# Mutating an antibody Fv against a cyclic nucleotide-binding domain

A surface rich in charged side chains poses a chemical problem: a binder must replace the water it strips from them with well-placed polar partners. The site studied here, on a cyclic nucleotide-binding domain-containing protein from unclassified Chloroflexota, mixed carboxylates and basic groups with exposed backbone and small aliphatic patches. All structures were computed, and every effect came from comparing modelled interfaces rather than from measurement.

Target: MARDERVERLRKVNLFSACTEKQLEFIATRVEDLDFKAGKVLCEQGRSGGEFFIVLSGEAEVQRDGKVVDTIGEGDHFGEIALLDNGPRTATVTAKTPMRCLVLAPRQFQDVLHQNAEIAVHMLHDVTRRLRAATTPPKD

Starting Fv: VH: QVQLQESGPGLVKPSQTLSLTCSFSGFSLDDYEYAVGWIRQPSGKGLEWLAHIKLFGYTRYNPSLKSRLTISKDTSKNQVSLKITSVTAADTAVYFCARLIYYNKKFDSWGQGTLVTVSS VL: DIQMTQSTSSLSASVGDRVTITCRASQSISGLLNWYQQKPGKAVKLLIYWTDNLQSGVPSRFSGSGSGTDYTLTISSLQQEDFATYFCQQGYSLALTFGQGTKLEIK

This is the structural model for those sequences.
């Protein structure tokens, strides 16, 4: 994918909606554009691994403790929790279809996070929403 | 309060383009959690999801109808539009717009629907 | 596409009866199954999401269960106002699909 196309796709990531053009250009030089076959495990709950993923095409299933907790597709992202706390993956993400992603290595993700407080605030909102979705709602 | 209201032509001739507008209040498509979708129901039949649209213009279309559908939004006006090209009698239905809670894939608030009839 | 089948198109019952409505998916949907109620002249109403979670404001007589491909909606004691058509919907595929509906008629 050309760098200009990467910038356009990054502009449509919710976490980066407050980024300046220069910041998006910086991120575009750090991402890798990768393809994954259906069935590929992109993140495995409990394993070390730090990549951040932005879905360009395809669908993935998100599991926690053997339970499906989400289905994600184009424009969604994942993998940020393990990067934020330097801990293990909190969920297993498996490709349901062939997928294409922009992938950001841990060091580059941390650099992006530290450059703009609004990015960190947007990420907190998204992480909180995913955390609520991963927690079984009280029945009472 | 979340409210959605459909607006459409009522009657459309075969081969023409059907245009629908959903006006909504109580939420915004500048929140990634929300999308607006279109669902239709032919008389005496079930519900058929057509498309939805969310923040940044991310769209999803019913694969069987994808070549005929275009969904778009105007976030500043809280409006979502659907176009269906080359209509036939099979497109006669009540058309609903509804708020999709994206992370739960649930339609938690619906408009009342608008009838569109395709007839000569 | 994941097809959703509601094998019973119409069901008659009396006030006070326990009623079950079934929905089968053409493949496993891993519990991502929602239920809706449609009454003539009213907006469609979400009842249950993710198999068994009751939507806010929905009476506790409604409940859901199921797994894999087979799901049910239960009304524990049918009320006059429960006359309606009920639809299931899967969200496991992002190409969302509904069942064809089950019309509940009160005798």

Numbering is sequential along each chain. Binder residues are prefixed VH or VL; unprefixed residues belong to the target. Each trial mutated the incumbent, the best design so far.

## VH Tyr58Ser and VL Leu94Lys

Under VH Tyr58Ser and VL Leu94Lys, predicted binding was severely impaired. VH Tyr58 had hydrogen-bonded to the Lys12 backbone and rested against Lys12, Glu74 and Gly75, while VL Leu94 had covered Glu59 and Thr71. The variant could not be placed reliably, and neither mutation could be blamed alone.

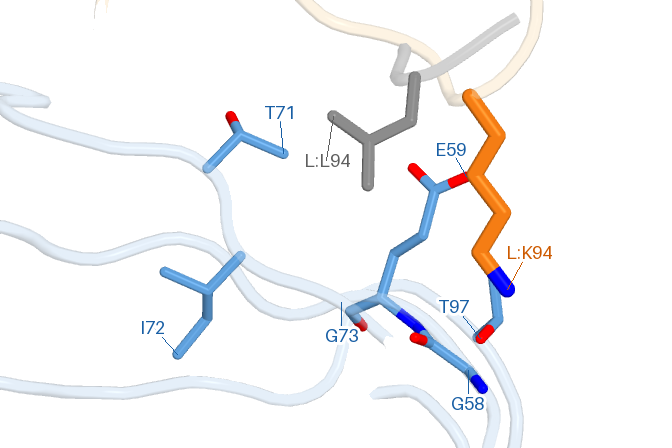
VL Leu94Lys overlaid on the earlier pose, with the old side chain gray, the new one orange and target residues, including Glu59 and Thr71, blue. Only one of the repeated predictions is pictured each time, with dashes for its possible hydrogen bonds; the text follows the consensus of the predictions, so the two can differ.

## VH Tyr58Gln

The VH Tyr58Gln variant was predicted to be strongly detrimental, and its binding mode was uncertain. Glutamine can donate hydrogen bonds, but perhaps lacked the reach to meet the Lys12 backbone while lying against Gly75.

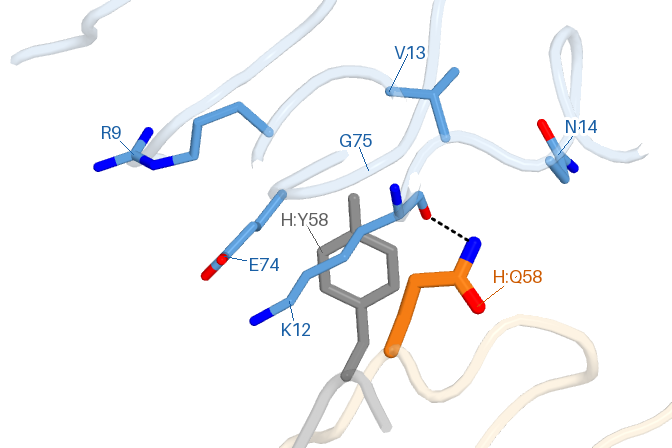
VH Tyr58Gln beside Lys12, Glu74 and Gly75.

## VH Glu33Arg, VH Lys54Arg and VH Asn104Arg

The binder bearing VH Glu33Arg, VH Lys54Arg and VH Asn104Arg was predicted to engage about as tightly as the incumbent, which was retained. Where lysine had grazed Asp76, VH Arg54 formed a salt bridge and also bonded to the Glu74 backbone. The other arginines found no steady partner. Possibly offsetting the gain, VH Asp31 lost its salt bridge to Arg129, and VH Tyr32 lost hydrogen bonds to Gly75 and Asp76.

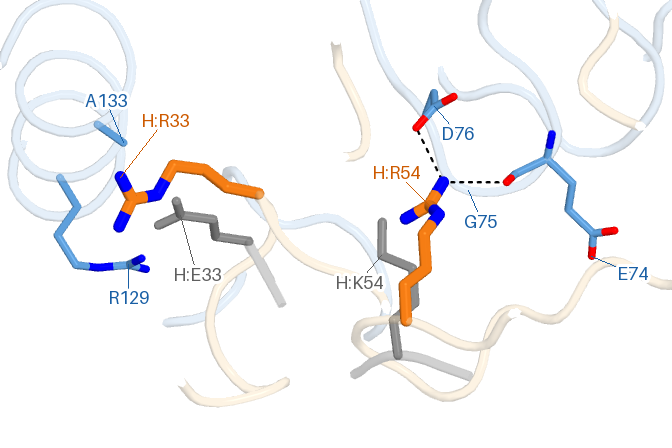
VH Lys54Arg and VH Glu33Arg with Glu74, Asp76 and Arg129.

## VH Phe56Leu, VL Gly91Pro and VL Tyr92Glu

With VH Phe56Leu, VL Gly91Pro and VL Tyr92Glu in place, the modelled binder greatly underperformed the incumbent. VH Phe56 had lain across Lys12, Val13, Asn14 and Ser17, and VL Tyr92 had hydrogen-bonded to Glu61, Thr71 and Lys96. No dependable complex emerged; the lost rings, a carboxylate near Glu61 or proline's backbone constraint could each have contributed.

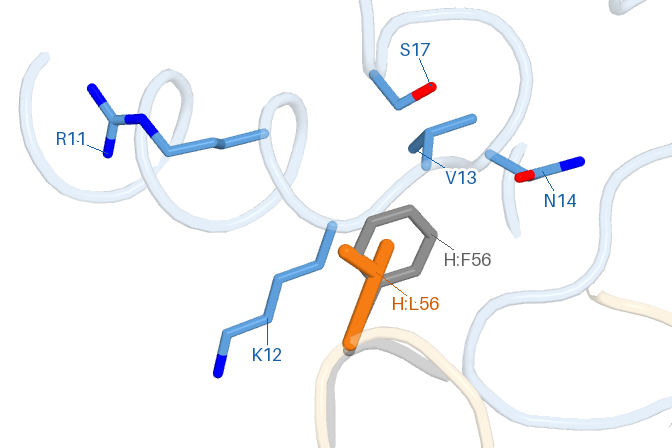
VH Phe56Leu overlaid on the earlier pose, near Lys12, Val13 and Asn14.

## VH Glu33Tyr and VH Tyr58Ile

VH Glu33Tyr with VH Tyr58Ile produced much looser predicted binding, without a trustworthy pose. VH Glu33 had only brushed Arg129. Isoleucine's inability to replace the hydrogen bond to Lys12 therefore seemed the likelier cause, although it was not isolated.

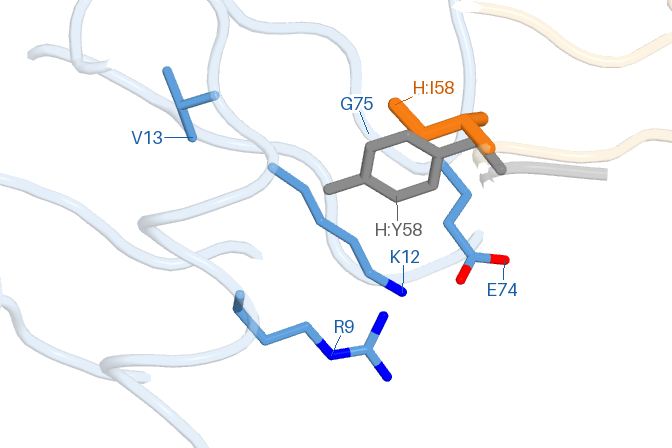
VH Tyr58Ile beside Lys12, Glu74 and Gly75.

## VH Tyr32Gln, VL Tyr92Lys and VL Ser93Glu

Modelled binding under VH Tyr32Gln, VL Tyr92Lys and VL Ser93Glu was greatly impaired. VH Tyr32 had leaned on Asn14 and bonded to Gly75 and Asp76, VL Tyr92 had engaged Glu61 and Lys96, and VL Ser93 had been peripheral. Removing both tyrosines plausibly undermined both chains' hold, but the new contacts could not be assigned.

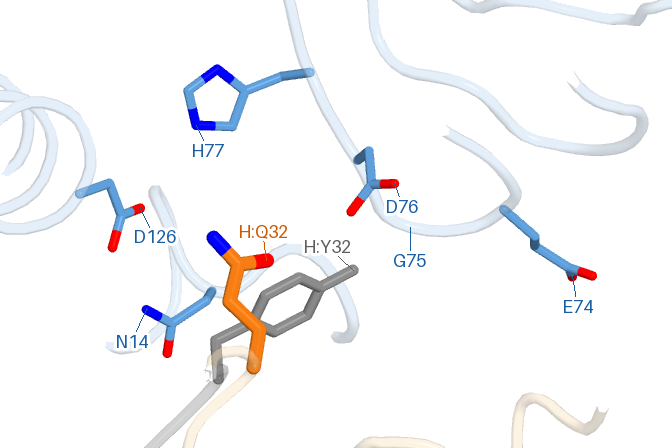
VH Tyr32Gln among Asn14, Gly75 and Asp76.

## VH Phe56Val and VH Arg60Gln

For VH Phe56Val with VH Arg60Gln, the computed verdict was strongly detrimental. No reliable pose was obtained. Valine probably covered less of the surface around Val13 and Asn14, and neutral glutamine could not reproduce the salt bridge to Glu59.

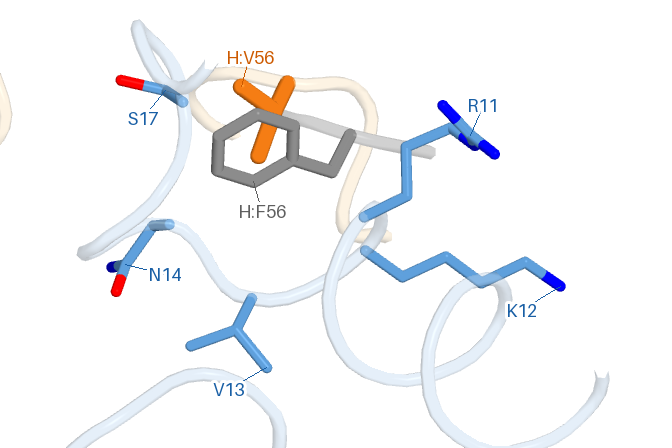
VH Phe56Val facing Lys12, Val13, Asn14 and Ser17.

## VH Leu55Gln, VH Tyr103Lys and VH Asn104Arg

The binder bearing VH Leu55Gln, VH Tyr103Lys and VH Asn104Arg was predicted to engage more tightly than the incumbent. VH Gln55 turned a glancing contact with Asn14 into a hydrogen bond. VH Lys103 exchanged tyrosine's hydrogen bond to Asp126 for a salt bridge to Asp70, while VH Arg104 merely skimmed Pro138. Elsewhere, VL Leu32 settled against Val68 and VH Asp31 lost its bridge to Arg129. Better polar pairing may explain the joint gain, and all three mutations were carried forward.

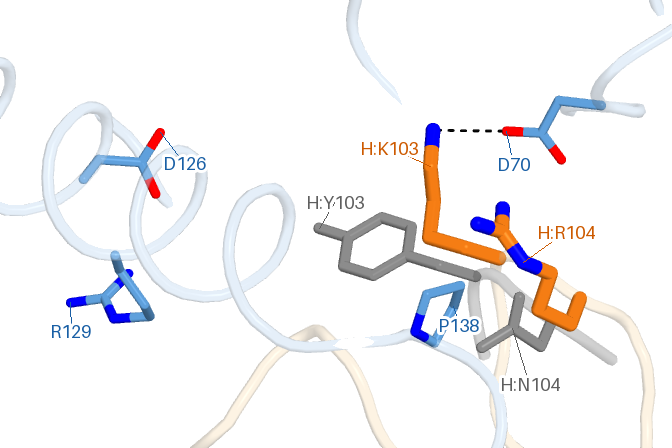
VH Tyr103Lys and VH Asn104Arg with Asp70, Asp126 and Pro138.

## VH Tyr58Lys

With VH Tyr58Lys in place, the modelled binder roughly matched the incumbent, and tyrosine was kept. Lysine preserved the bond to the Lys12 backbone and the packing against Lys12 and Gly75, adding hydrogen bonds to Gly75 and His77. VH Arg60 switched from Glu59 to Asp76, which VH Lys54 released. A long side chain tipped with a donor apparently sufficed in this background, even without a ring.

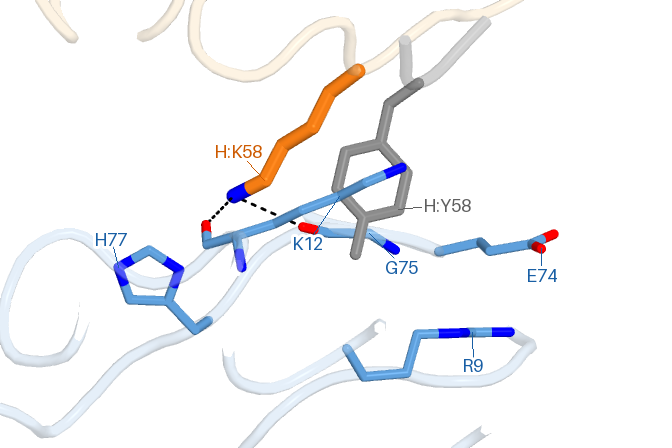
VH Tyr58Lys beside Lys12, Gly75 and His77.

## VH Lys105Arg, VL Ile29Val and VL Asn53Glu

Together, VH Lys105Arg, VL Ile29Val and VL Asn53Glu produced far looser predicted binding. VH Lys105 had paired with Asp70 and the Thr71 backbone. Arginine still reached Thr71, but ceded Asp70 to VH Arg104 and approached the like-charged Lys96; VL Tyr92 also lost its bond to Glu61. Neither mutated VL residue made steady contact, which pointed to the arginine without proving its role.

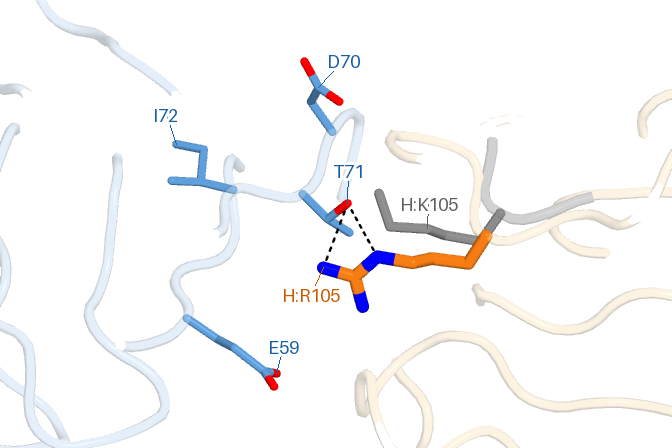
VH Lys105Arg near Asp70 and Thr71.

## VH Phe56Ile and VL Ser56Asp

Predicted binding under VH Phe56Ile and VL Ser56Asp was impaired. Isoleucine only brushed Asn14 and Ser17, giving up the ring's broad contact. VL Asp56 brought negative charge beside Asp140, where serine had rested, and VH Arg60 lost its bridge to Glu59. Both poorer packing and repulsion may have mattered.

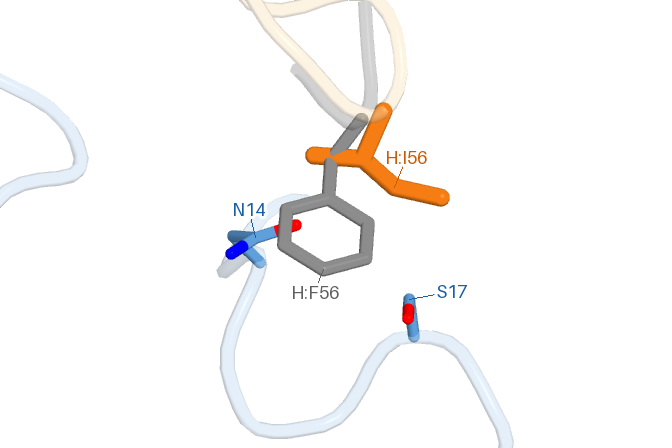
VH Phe56Ile near Asn14 and Ser17, with the old binder overlaid on the new pose.

## VL Leu54Asp and VL Tyr92Gln

The combination of VL Leu54Asp and VL Tyr92Gln was computed to be strongly detrimental. VL position 54 had no steady contact in either form. VL Gln92 retained only marginal contact with Glu61, Thr71 and Lys96, suggesting that the tyrosine had also positioned its own backbone for hydrogen bonding.

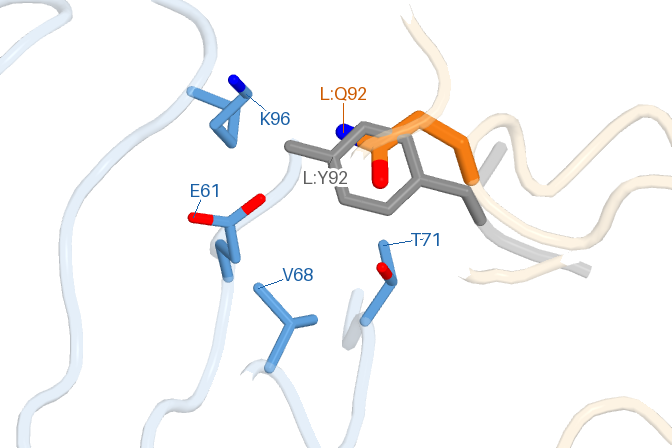
VL Tyr92Gln among Glu61, Thr71 and Lys96.

## VL Leu94Ile

The binder bearing VL Leu94Ile was expected to engage far less tightly than the incumbent. Leucine had fitted against Glu59 and Thr71, whereas its isomer yielded no credible pose. Since both are similarly hydrophobic, branching nearer the backbone probably spoiled the fit.

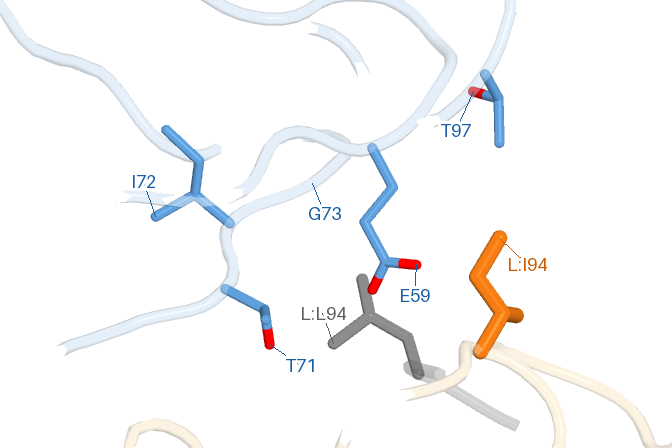
VL Leu94Ile beside Glu59, Thr71 and Ile72.

## VH Lys103Arg and VH Arg104Gln

With VH Lys103Arg and VH Arg104Gln in place, the binder approximately matched the incumbent in the prediction, and neither mutation was adopted. VH Arg103 maintained the Asp70 salt bridge, though near the like-charged Arg130, and VH Gln104 surrendered only a faint contact with Pro138. Either cation seemed adequate at VH position 103.

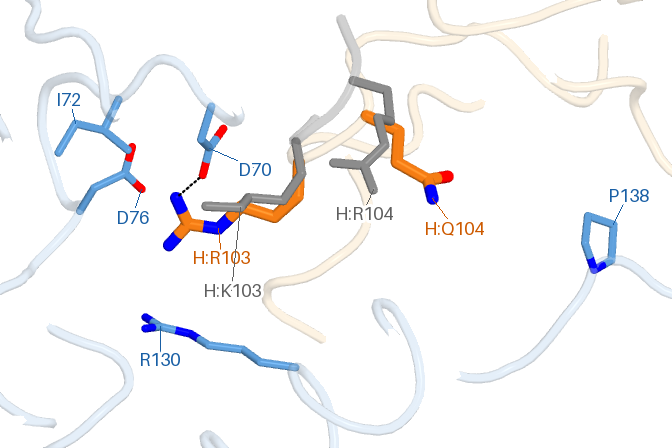
VH Lys103Arg and VH Arg104Gln with Asp70, Arg130 and Pro138.

## VH Lys106Arg

VH Lys106Arg produced tighter predicted binding than the incumbent and was carried forward. Neither side chain touched the target steadily, but Asp70 gained a hydrogen bond from the VH Arg104 backbone and packing from VL Leu32. The benefit was presumably indirect, perhaps through the conformation of CDR-H3.

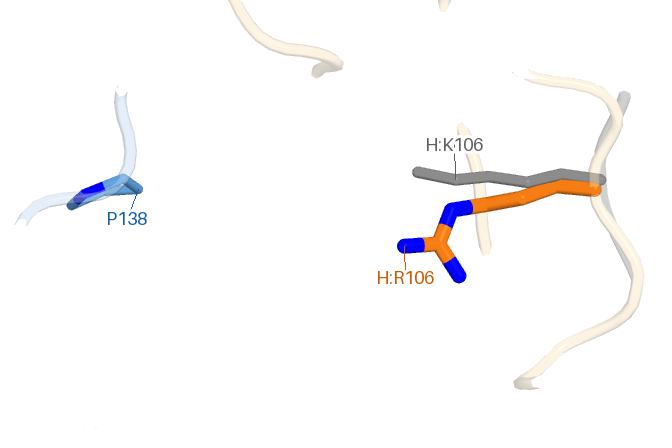
VH Lys106Arg shown with Pro138.

## VH Lys54Arg and VL Asp52Ser

Under VH Lys54Arg and VL Asp52Ser, predicted binding was improved, and both were kept. Arginine bridged to Asp76 as lysine had, VL position 52 remained without steady contact, and VH Arg104 came near the like-charged Arg64. These contacts did not explain the gain, and VH Lys54Arg had earlier belonged to a neutral combination.

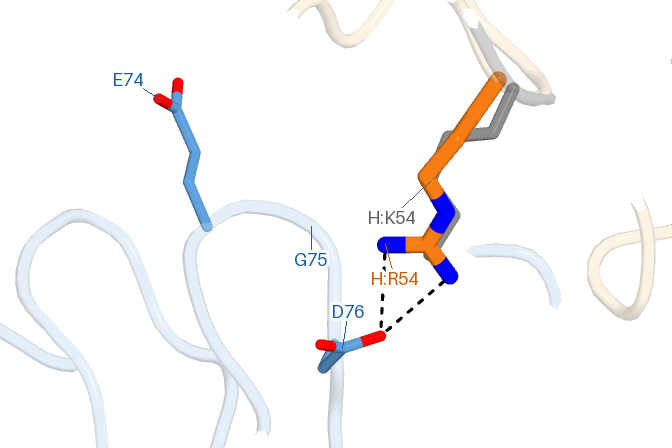
VH Lys54Arg beside Glu74, Gly75 and Asp76.

## The resulting design and the demands of the site

The best design combined VH Lys54Arg, VH Leu55Gln, VH Tyr103Lys, VH Asn104Arg, VH Lys106Arg and VL Asp52Ser. It was predicted to bind far better than the starting Fv, through a confidently modelled interface.

Final Fv: VH: QVQLQESGPGLVKPSQTLSLTCSFSGFSLDDYEYAVGWIRQPSGKGLEWLAHIRQFGYTRYNPSLKSRLTISKDTSKNQVSLKITSVTAADTAVYFCARLIYKRKRFDSWGQGTLVTVSS VL: DIQMTQSTSSLSASVGDRVTITCRASQSISGLLNWYQQKPGKAVKLLIYWTSNLQSGVPSRFSGSGSGTDYTLTISSLQQEDFATYFCQQGYSLALTFGQGTKLEIK

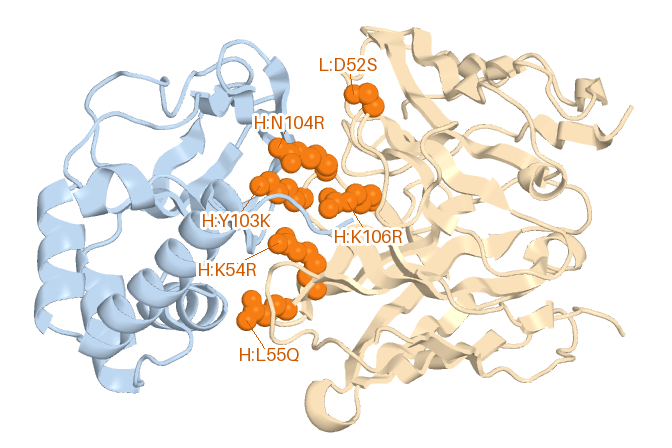
The final complex, with the target pale blue, the binder pale orange and side chains differing from the start as orange spheres.

The predictions favored cations facing the target's carboxylates: VH Arg54 at Asp76, VH Arg60 at Glu59 and VH Lys105 at Asp70. Neutral hydrogen-bonding groups complemented them, with VH Gln55 at Asn14, VH Tyr102 at Asp76 and VH Tyr32, now at Asp126. Arginine at VH position 106 appeared to help indirectly.

They also favored particular shapes: an aromatic face at VH position 56, a long donor such as tyrosine or lysine at VH position 58, tyrosine at VL position 92 and leucine at VL position 94. VL Ser30, VL Leu32 and VL Trp50 covered the strand from Lys67 to Asp70.

The clearest substitutions to avoid were glutamine at VH position 58 and isoleucine at VL position 94. Combined mutations further argued against removing the rings of VH Tyr32, VH Phe56 or VL Tyr92, enlarging VH Lys105, or placing a carboxylate beside Asp140. In these models, conserving charge or hydrophobicity did not guarantee a fit; reach and branching seemed to matter as well.